Side-chain swaps in a nanobody against a grass GST C-terminal domain-containing protein

Target, a glutathione S-transferase C-terminal domain-containing protein from Poaceae: MEAKLSFSQDNPPISIISAAKVAGVSLSIDPTLAVGSAPVLCFSSGESLCGVNPILHYIAHTASFSSFCGQDTIEFGHVVEWLEYAPTFLSGSEFEVACSFIDGYLTSRTFLVGHGLTIADIAVWSNLAGIGQRWESVRKSKKYQNLVRWFNSIDAGYKEL

Starting nanobody: QVQLQESGGGLVQAGGSLRLSCAASGSSSGTSIMGWYRQAPGKQRELLASIFRSGIALYADSVKDRFTISRDNAKNTVYLQINSLKPEDTAVYYCNSLVVIDGDKYLRYWGQGTQVTVSS

Modelled complex:
């Protein structure tokens, strides 16, 4: 595997790095892009993909298990929507409301989309992990038991890799 | 640019219902996450519900039993059905559109709001 992931050091794309590990995709890491740059995945052919979501979709399609981007076109559409929702998690005063939202959504669900792990789970999980103390405070609060159950399940599976 | 126009507010007696509408117009190239907020006098603005283009709906715990968010993509309109209204629901209700650019950047647009007043 020859692809190089380039990004700005001030905003490492944790979701891409985590998704690649789950998918078994090797990436060469280049953190030298200018501040504010979107991540870029470069192939040995000279072709490239720009942006978190296009790169996540590429990684999911490269995975040995085809359901990582959803099992059908409807699930793929839901994955796209969760990937678009995930960055709004980090907006100031709305973080805890977003936790409440996702907690309610997860009441009877094991995964965000369908019945299996997708890049939607990885994207939301990695965004939460990247928040730091605000997220650790929520985990300790016991307010959002479904969200914390889901997060711990994804986290444990990721760490067994 | 996206422009949002709320409608459907008004004066209603406690126990009643209202259906708020938010019509979106203008050009947008991104996927839109739509939502409803409210702000009562002297209180902070409160996010009530969000809806994806697919119809996946997310709710605050405080309203999930009484409020229903929905959308009609052909009309580019989002609705909020508000049932079993209480005087504490009195507020200005705002529609919000969140348009994602490049997967990790977004723009947020607001309507002017519609007043809901619940009399006891």
């Amino acid at each position: 595997m020859e692809a190089k992931l380039s990004f700005s050091q001030d905003n490492p794309p944790i979701s891409i790095i985590s998704a690649a590990k789950v998918a078994g995709v090797s990436l060469s890491i280049d953190p030298t892009l200018a501040v504010g740059s979107a991540p870029v995945l470069c192939f040995s052919s000279g072709e490239s993909l720009c942006g978190v979501n296009p790169i996540l979709h590429y990684i999911a399609h490269t995975a040995s298990f085809s359901s990582f981007c959803g099992q059908d076109t409807i699930e793929f559409g839901h994955v796209v929507e969760w990937l678009e929702y995930a960055p709004t998690f980090l907006s100031g005063s709305e973080f805890e409301v977003a936790c409440s939202f996702i907690d309610g959504y997860l009441t009877s669900r094991t995964f965000l989309v369908g019945h299996g792990l997708t890049i939607a789970d990885i994207a939301v999980w990695s965004n939460l992990a990247g928040i730091g103390q605000r997220w650790e405070s929520v985990r300790k609060s016991k307010k959002y038991q479904n969200l914390v159950r889901w997060f711990n399940s994804i986290d444990a599976g990721y760490k067994e890799l | 640019q996206v422009q949002l126009q709320e409608s459907g507010g008004g004066l209603v007696q406690a126990g009643g219902s209202l259906r708020l509408s938010c019509a979106a117009s203008g050009s947008s190239s991104g996927t839109s996450i739509m939502g409803w907020y409210r702000q009562a006098p002297g209180k902070q603005r409160e996010l009530l519900a969000s809806i994806f283009r697919s119809g996946i709906a997310l709710y605050a715990d405080s309203v999930k039993d009484r409020f229903t968010i929905s959308r009609d993509n052909a009309k580019n309109t989002v609705y909020l059905q508000i049932n079993s209204l209480k005087p504490e629901d009195t507020a200005v209700y705002y529609c919000n559109s969140l348009v994602v650019i490049d997967g990790d950047k977004y723009l947020r647009y607001w309507g002017q709001g519609t007043q809901v007043t619940v009399s006891s």

The site is mostly helical. It combines the target's aromatic W82, Y85, F101 and Y105 with H78, T88, V97 and the acidic E81 and E84, while E94 lies in a neighbouring loop. The nanobody meets it with all three CDRs and some framework residues. Numbering runs sequentially along each chain rather than following an antibody scheme.

All structures and binding changes here are computed predictions, not measurements. Each mutant carries one swap in the binder and is compared with the parent, the best design so far.

Mutant 1. The binder's S54, in CDR2, hydrogen-bonds to the target's E81 through both backbone and side chain. Could S54Y give the binder a tighter predicted hold on the target? Result: No, a far looser predicted hold. The mutant has no reliable docked position, so its contacts are unknown. A bulky ring may not fit where the small serine reaches the glutamate.

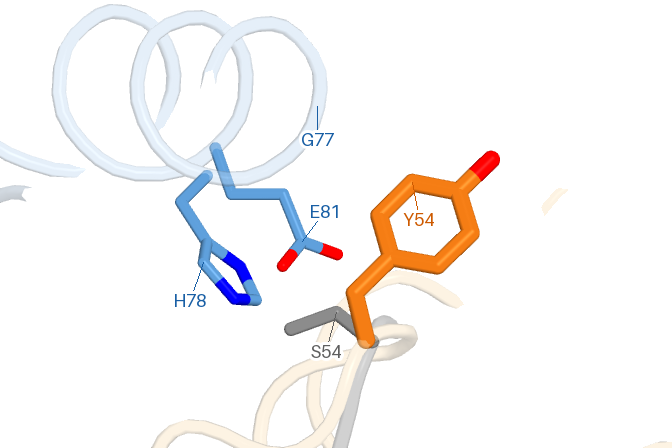
S54Y beside the target's G77, H78 and E81, with the old side chain gray, the new one orange and target residues blue. Throughout, dashed lines are the polar contacts of just the one model drawn; the text counts only contacts that most of the models share.

Mutant 2. The binder's K105, in CDR3, makes no lasting contact with the target. If we make K105L, do we lose predicted affinity? Result: No, predicted affinity is about the same, and the parent stays. Leucine makes no lasting contact either, which probably explains the tolerance. Elsewhere, the binder's Y106 gains contacts with the target's N53 and E84, while the binder's D61 loses its hydrogen bond to the target's S100.

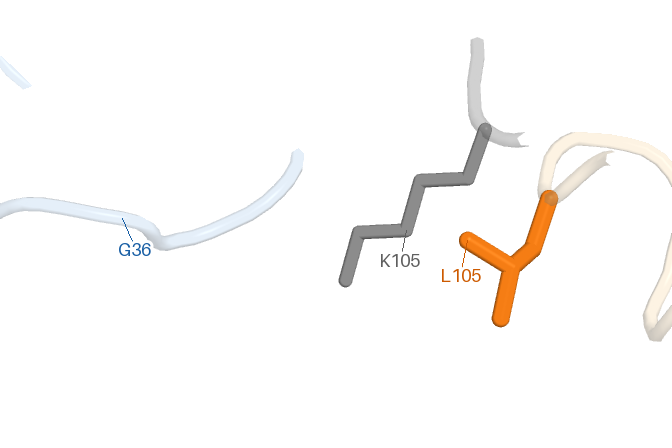
K105L, shown with the target's G36.

Mutant 3. The binder's Y106, in CDR3, only grazes the target's P87. Describe the change in predicted affinity resulting from Y106T. Result: Predicted affinity rises, and this mutant becomes the parent. Threonine just brushes the target's T88, and the binder's D61 loses its bond to S100, so the contacts do not explain the gain. Perhaps a smaller side chain lets the loop settle more easily.

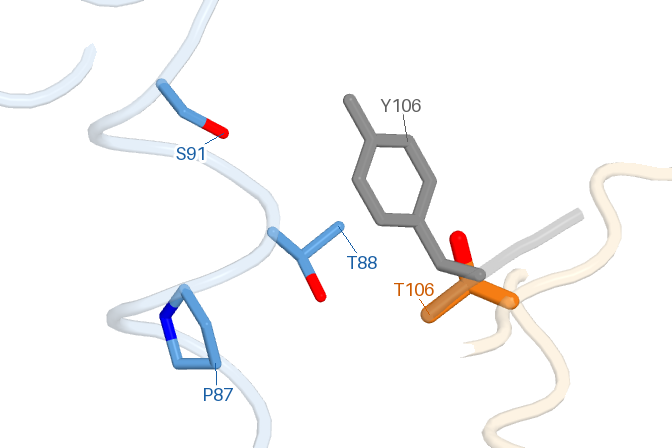
Y106T, shown with the target's P87, T88 and S91.

Mutant 4. The binder's I56, in CDR2, rests against the target's H78 and Y105. Tighter or looser predicted binding after I56G? Result: Far looser in the prediction, with no dependable arrangement of the complex. Glycine removes the nonpolar side chain that lay against both rings, and it may also make the loop too flexible.

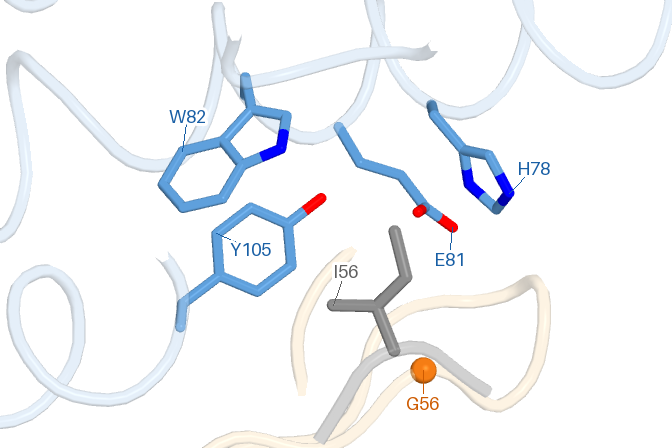
I56G among the target's H78, E81, W82 and Y105.

Mutant 5. The binder's S54 still makes its hydrogen bonds to the target's E81. Could S54E tighten the predicted hold? Result: No, the modelled hold is much looser, and the binder cannot be placed with confidence. Like tyrosine, glutamate may be too large here, and it would also bring a negative charge close to that of E81.

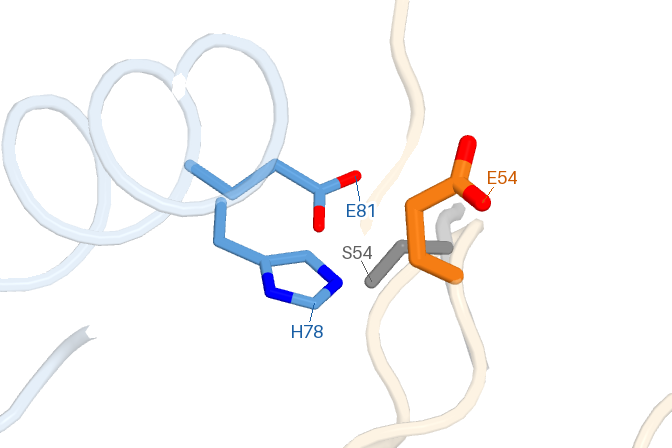
S54E beside the target's H78 and E81.

Mutant 6. In the parent, the binder's S32, in CDR1, hydrogen-bonds to the target's E84. If we make S32I, do we lose predicted affinity? Result: Yes, predicted affinity falls sharply. Isoleucine lies against E84 but has no hydroxyl to offer it. The likely cost is replacing a polar partner with a hydrocarbon that shields the charged group from water.

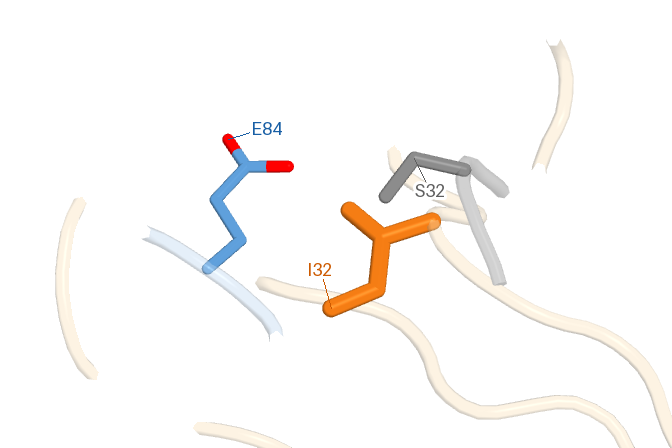
S32I beside the target's E84.

Mutant 7. The binder's L98, in CDR3, sits against the target's T88 and F89. Describe the change in predicted affinity resulting from L98I. Result: Predicted affinity rises, and L98I joins Y106T in the parent. Isoleucine touches the same residues, while the binder's R108 loses contact with F89. The contacts alone do not explain the gain, though branching closer to the backbone may suit this nonpolar patch.

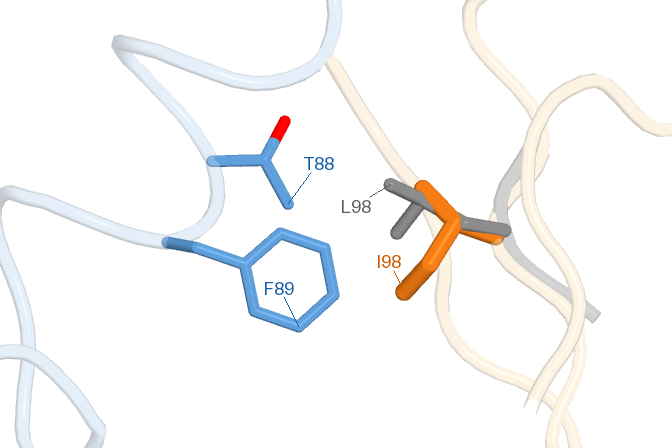
L98I beside the target's T88 and F89.

Mutant 8. The binder's S54 remains hydrogen-bonded to the target's E81. Tighter or looser predicted binding after S54D? Result: Much looser, as modelled. Aspartate touches and hydrogen-bonds to the target's H78, but the bonds to E81 are gone and the two negative charges sit close together. Contacts also shift around the binder's I33, L47, S50 and D61. Repulsion and the lost E81 bonds probably outweigh anything gained.

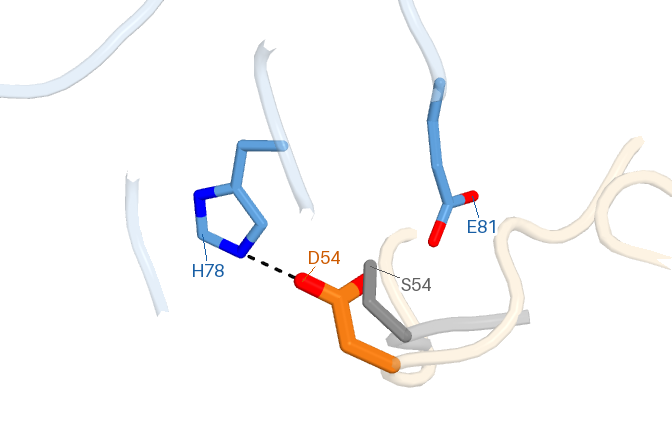
S54D beside the target's H78 and E81.

Mutant 9. The binder's F52, in CDR2, nestles against the target's E81, W82 and Y85. Could F52M give the binder a tighter predicted hold? Result: No, a far looser one is predicted. Methionine reaches the same residues, although the binder's S50 loses contact with the target's F101. A flexible chain probably fills this aromatic space less well than a flat, rigid ring.

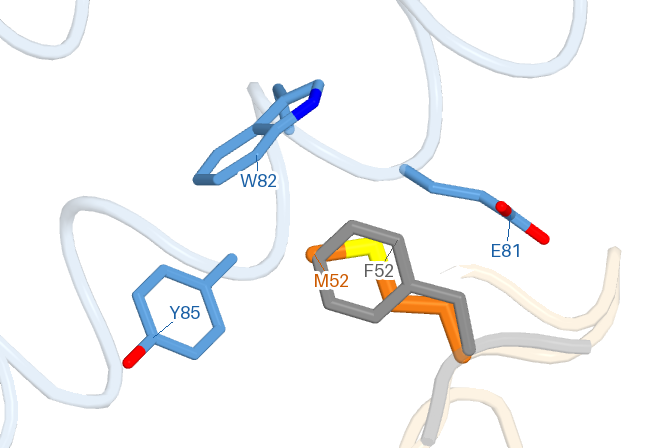
F52M among the target's E81, W82 and Y85.

Mutant 10. The binder's Y59, in CDR2, makes only glancing contact with the target's F101. If we make Y59R, do we lose predicted affinity? Result: No, predicted affinity is essentially kept, and the parent is unchanged. Arginine also just skims F101, suggesting that this side chain contributes little. Elsewhere, the binder's L47 gains contact with the target's F89, and the binder's D61 comes near the target's similarly charged D103.

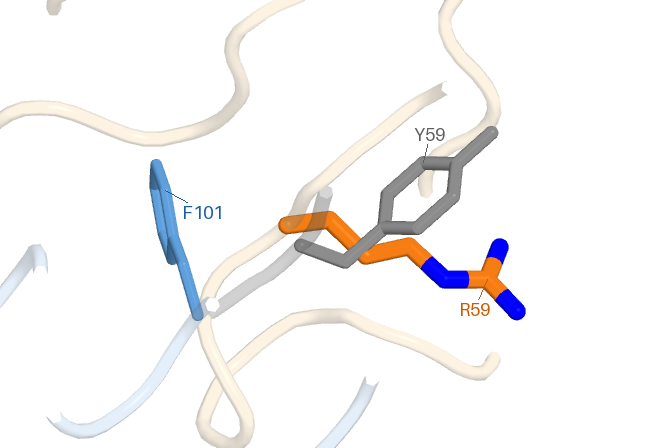
Y59R beside the target's F101.

Mutant 11. In the parent, the binder's I33, in CDR1, leans on the target's Y85 and F89. Describe the change in predicted affinity resulting from I33F. Result: Predicted affinity rises, and I33F is carried forward with Y106T and L98I. Phenylalanine keeps those contacts and also reaches the target's E84 and T88. Its broad ring likely covers more of the helix surface and suits the neighbouring aromatics.

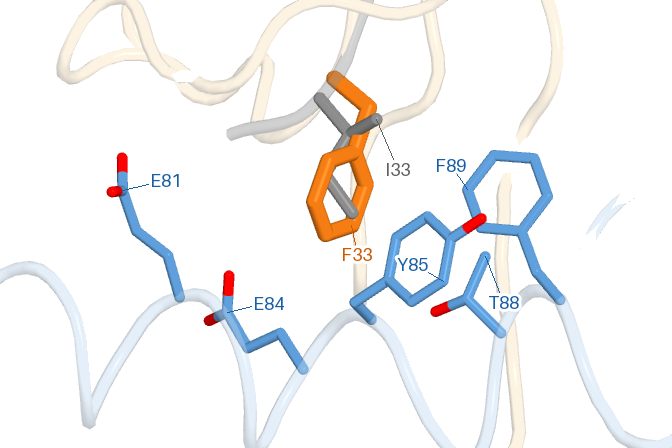
I33F among the target's E81, E84, Y85, T88 and F89.

Mutant 12. The binder's I56 lies against the target's H78 and Y105. Tighter or looser predicted binding after I56E? Result: Looser by a wide margin in the prediction. Glutamate only brushes the target's Y105 and R109, and the binder's S50 loses contact with F101. Together with the glycine mutant, this suggests that the position needs nonpolar bulk, which an acid near R109 cannot replace.

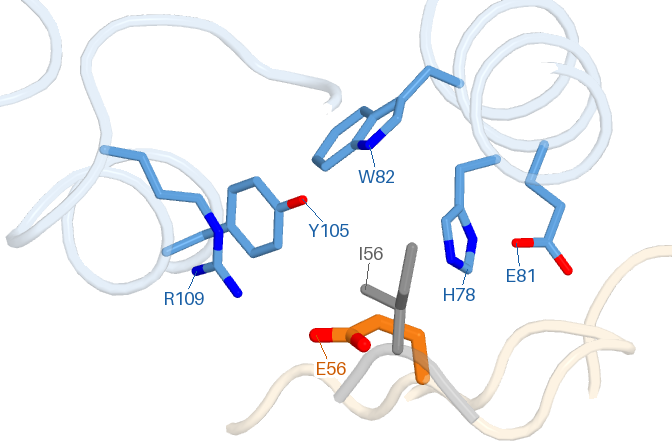
I56E among the target's H78, E81, W82, Y105 and R109.

Mutant 13. The ring of the binder's F52 contacts the target's E81, W82 and Y85. Could F52Y tighten the predicted hold? Result: No, the predicted hold is far looser, and no trustworthy binding position emerges. Tyrosine adds only a hydroxyl, so an aromatic ring alone is not enough. That hydroxyl may lack room or a hydrogen-bond partner.

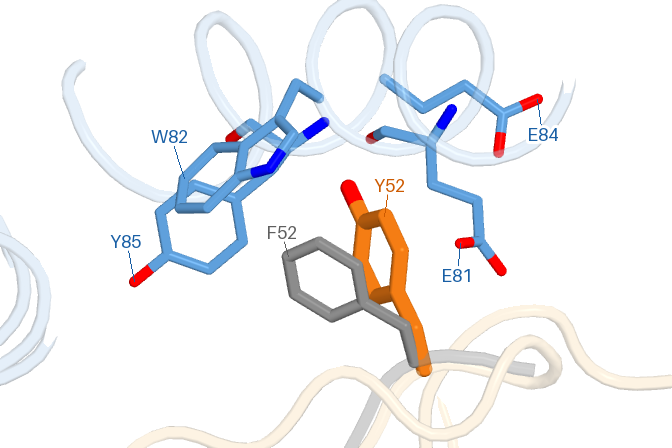
F52Y laid onto the parent's pose, with the target's E81, W82, E84 and Y85.

Mutant 14. The binder's S54 engages the target's E81 through backbone and side chain. If we make S54H, do we lose predicted affinity? Result: Yes, predicted affinity falls steeply. Histidine keeps both kinds of hydrogen bond and presses against E81, but the binder's S50 loses contact with F101, as does its T106 with T88. The ring may nudge the whole binder out of position. Every replacement tried here is larger than serine, so size plausibly matters as well as charge.

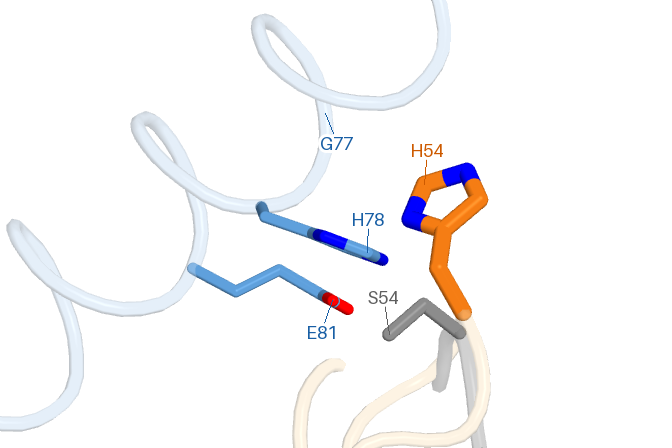
S54H beside the target's G77, H78 and E81.

Mutant 15. The binder's I98 contacts the target's T88 and F89. Describe the change in predicted affinity resulting from I98F. Result: Predicted affinity falls, though less drastically than for the swaps at position 54. Phenylalanine touches the same residues as leucine and isoleucine, so the difference probably lies in shape. The ring may be too bulky for this spot.

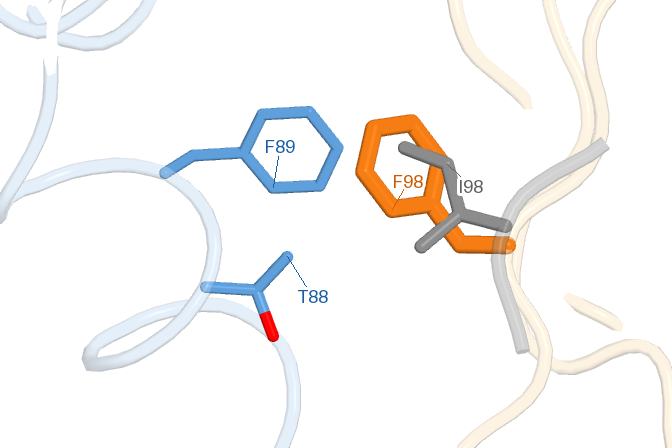
I98F beside the target's T88 and F89.

Mutant 16. The binder's F52 sits against the target's E81, W82 and Y85. Tighter or looser predicted binding after F52L? Result: Far looser, as computed, with the binder's placement left uncertain. Leucine is nonpolar but lacks the flat face and reach of the ring. Along with methionine and tyrosine, it points to a space closely matched to phenylalanine.

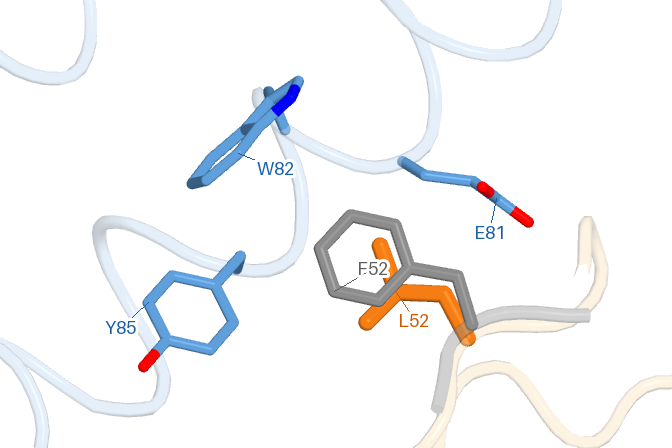
F52L among the target's E81, W82 and Y85.

The best design is mutant 11, which combines I33F, L98I and Y106T. Its interface is modelled with confidence, and it is predicted to bind far better than the starting nanobody.

Final sequence: QVQLQESGGGLVQAGGSLRLSCAASGSSSGTSFMGWYRQAPGKQRELLASIFRSGIALYADSVKDRFTISRDNAKNTVYLQINSLKPEDTAVYYCNSIVVIDGDKTLRYWGQGTQVTVSS

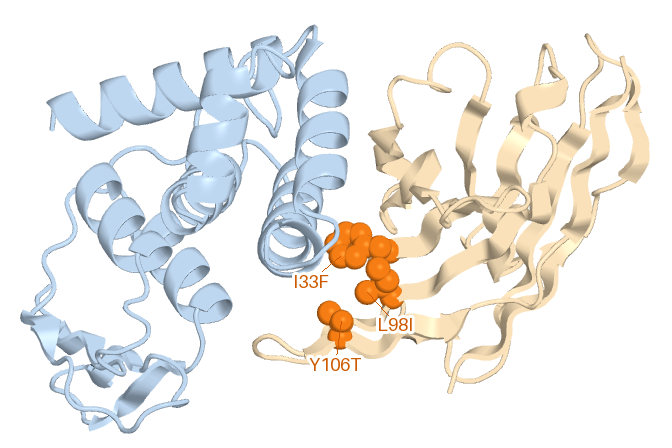
The whole final complex, with the target pale blue, the binder pale orange and side chains that differ from the start as orange spheres.

So what does this target want from a binder? The predictions favor closely fitted nonpolar side chains over its helical surface: phenylalanine at binder position 52 against W82 and Y85, phenylalanine at 33 across E84, Y85, T88 and F89, isoleucine at 56 against H78 and Y105, and isoleucine at 98 against T88 and F89. For the target's acidic E81 and E84, they favor small, neutral hydrogen-bonding partners, the serines at 54 and 32 respectively. Threonine is preferred to tyrosine at 106, while 59 and 105 tolerate the swaps tried.

Other modelled contacts go untested. The binder's L47, S50, L58 and A60 gather around the target's F101, and its Y37 and R108 meet the target's E94 with a hydrogen bond and a salt bridge.

The predictions argue against larger or acidic residues at binder position 54, a hydrocarbon in place of the hydroxyl at 32, glycine or an acid at 56, and a bulky ring at 98. At 52, they disfavor even close relatives of phenylalanine.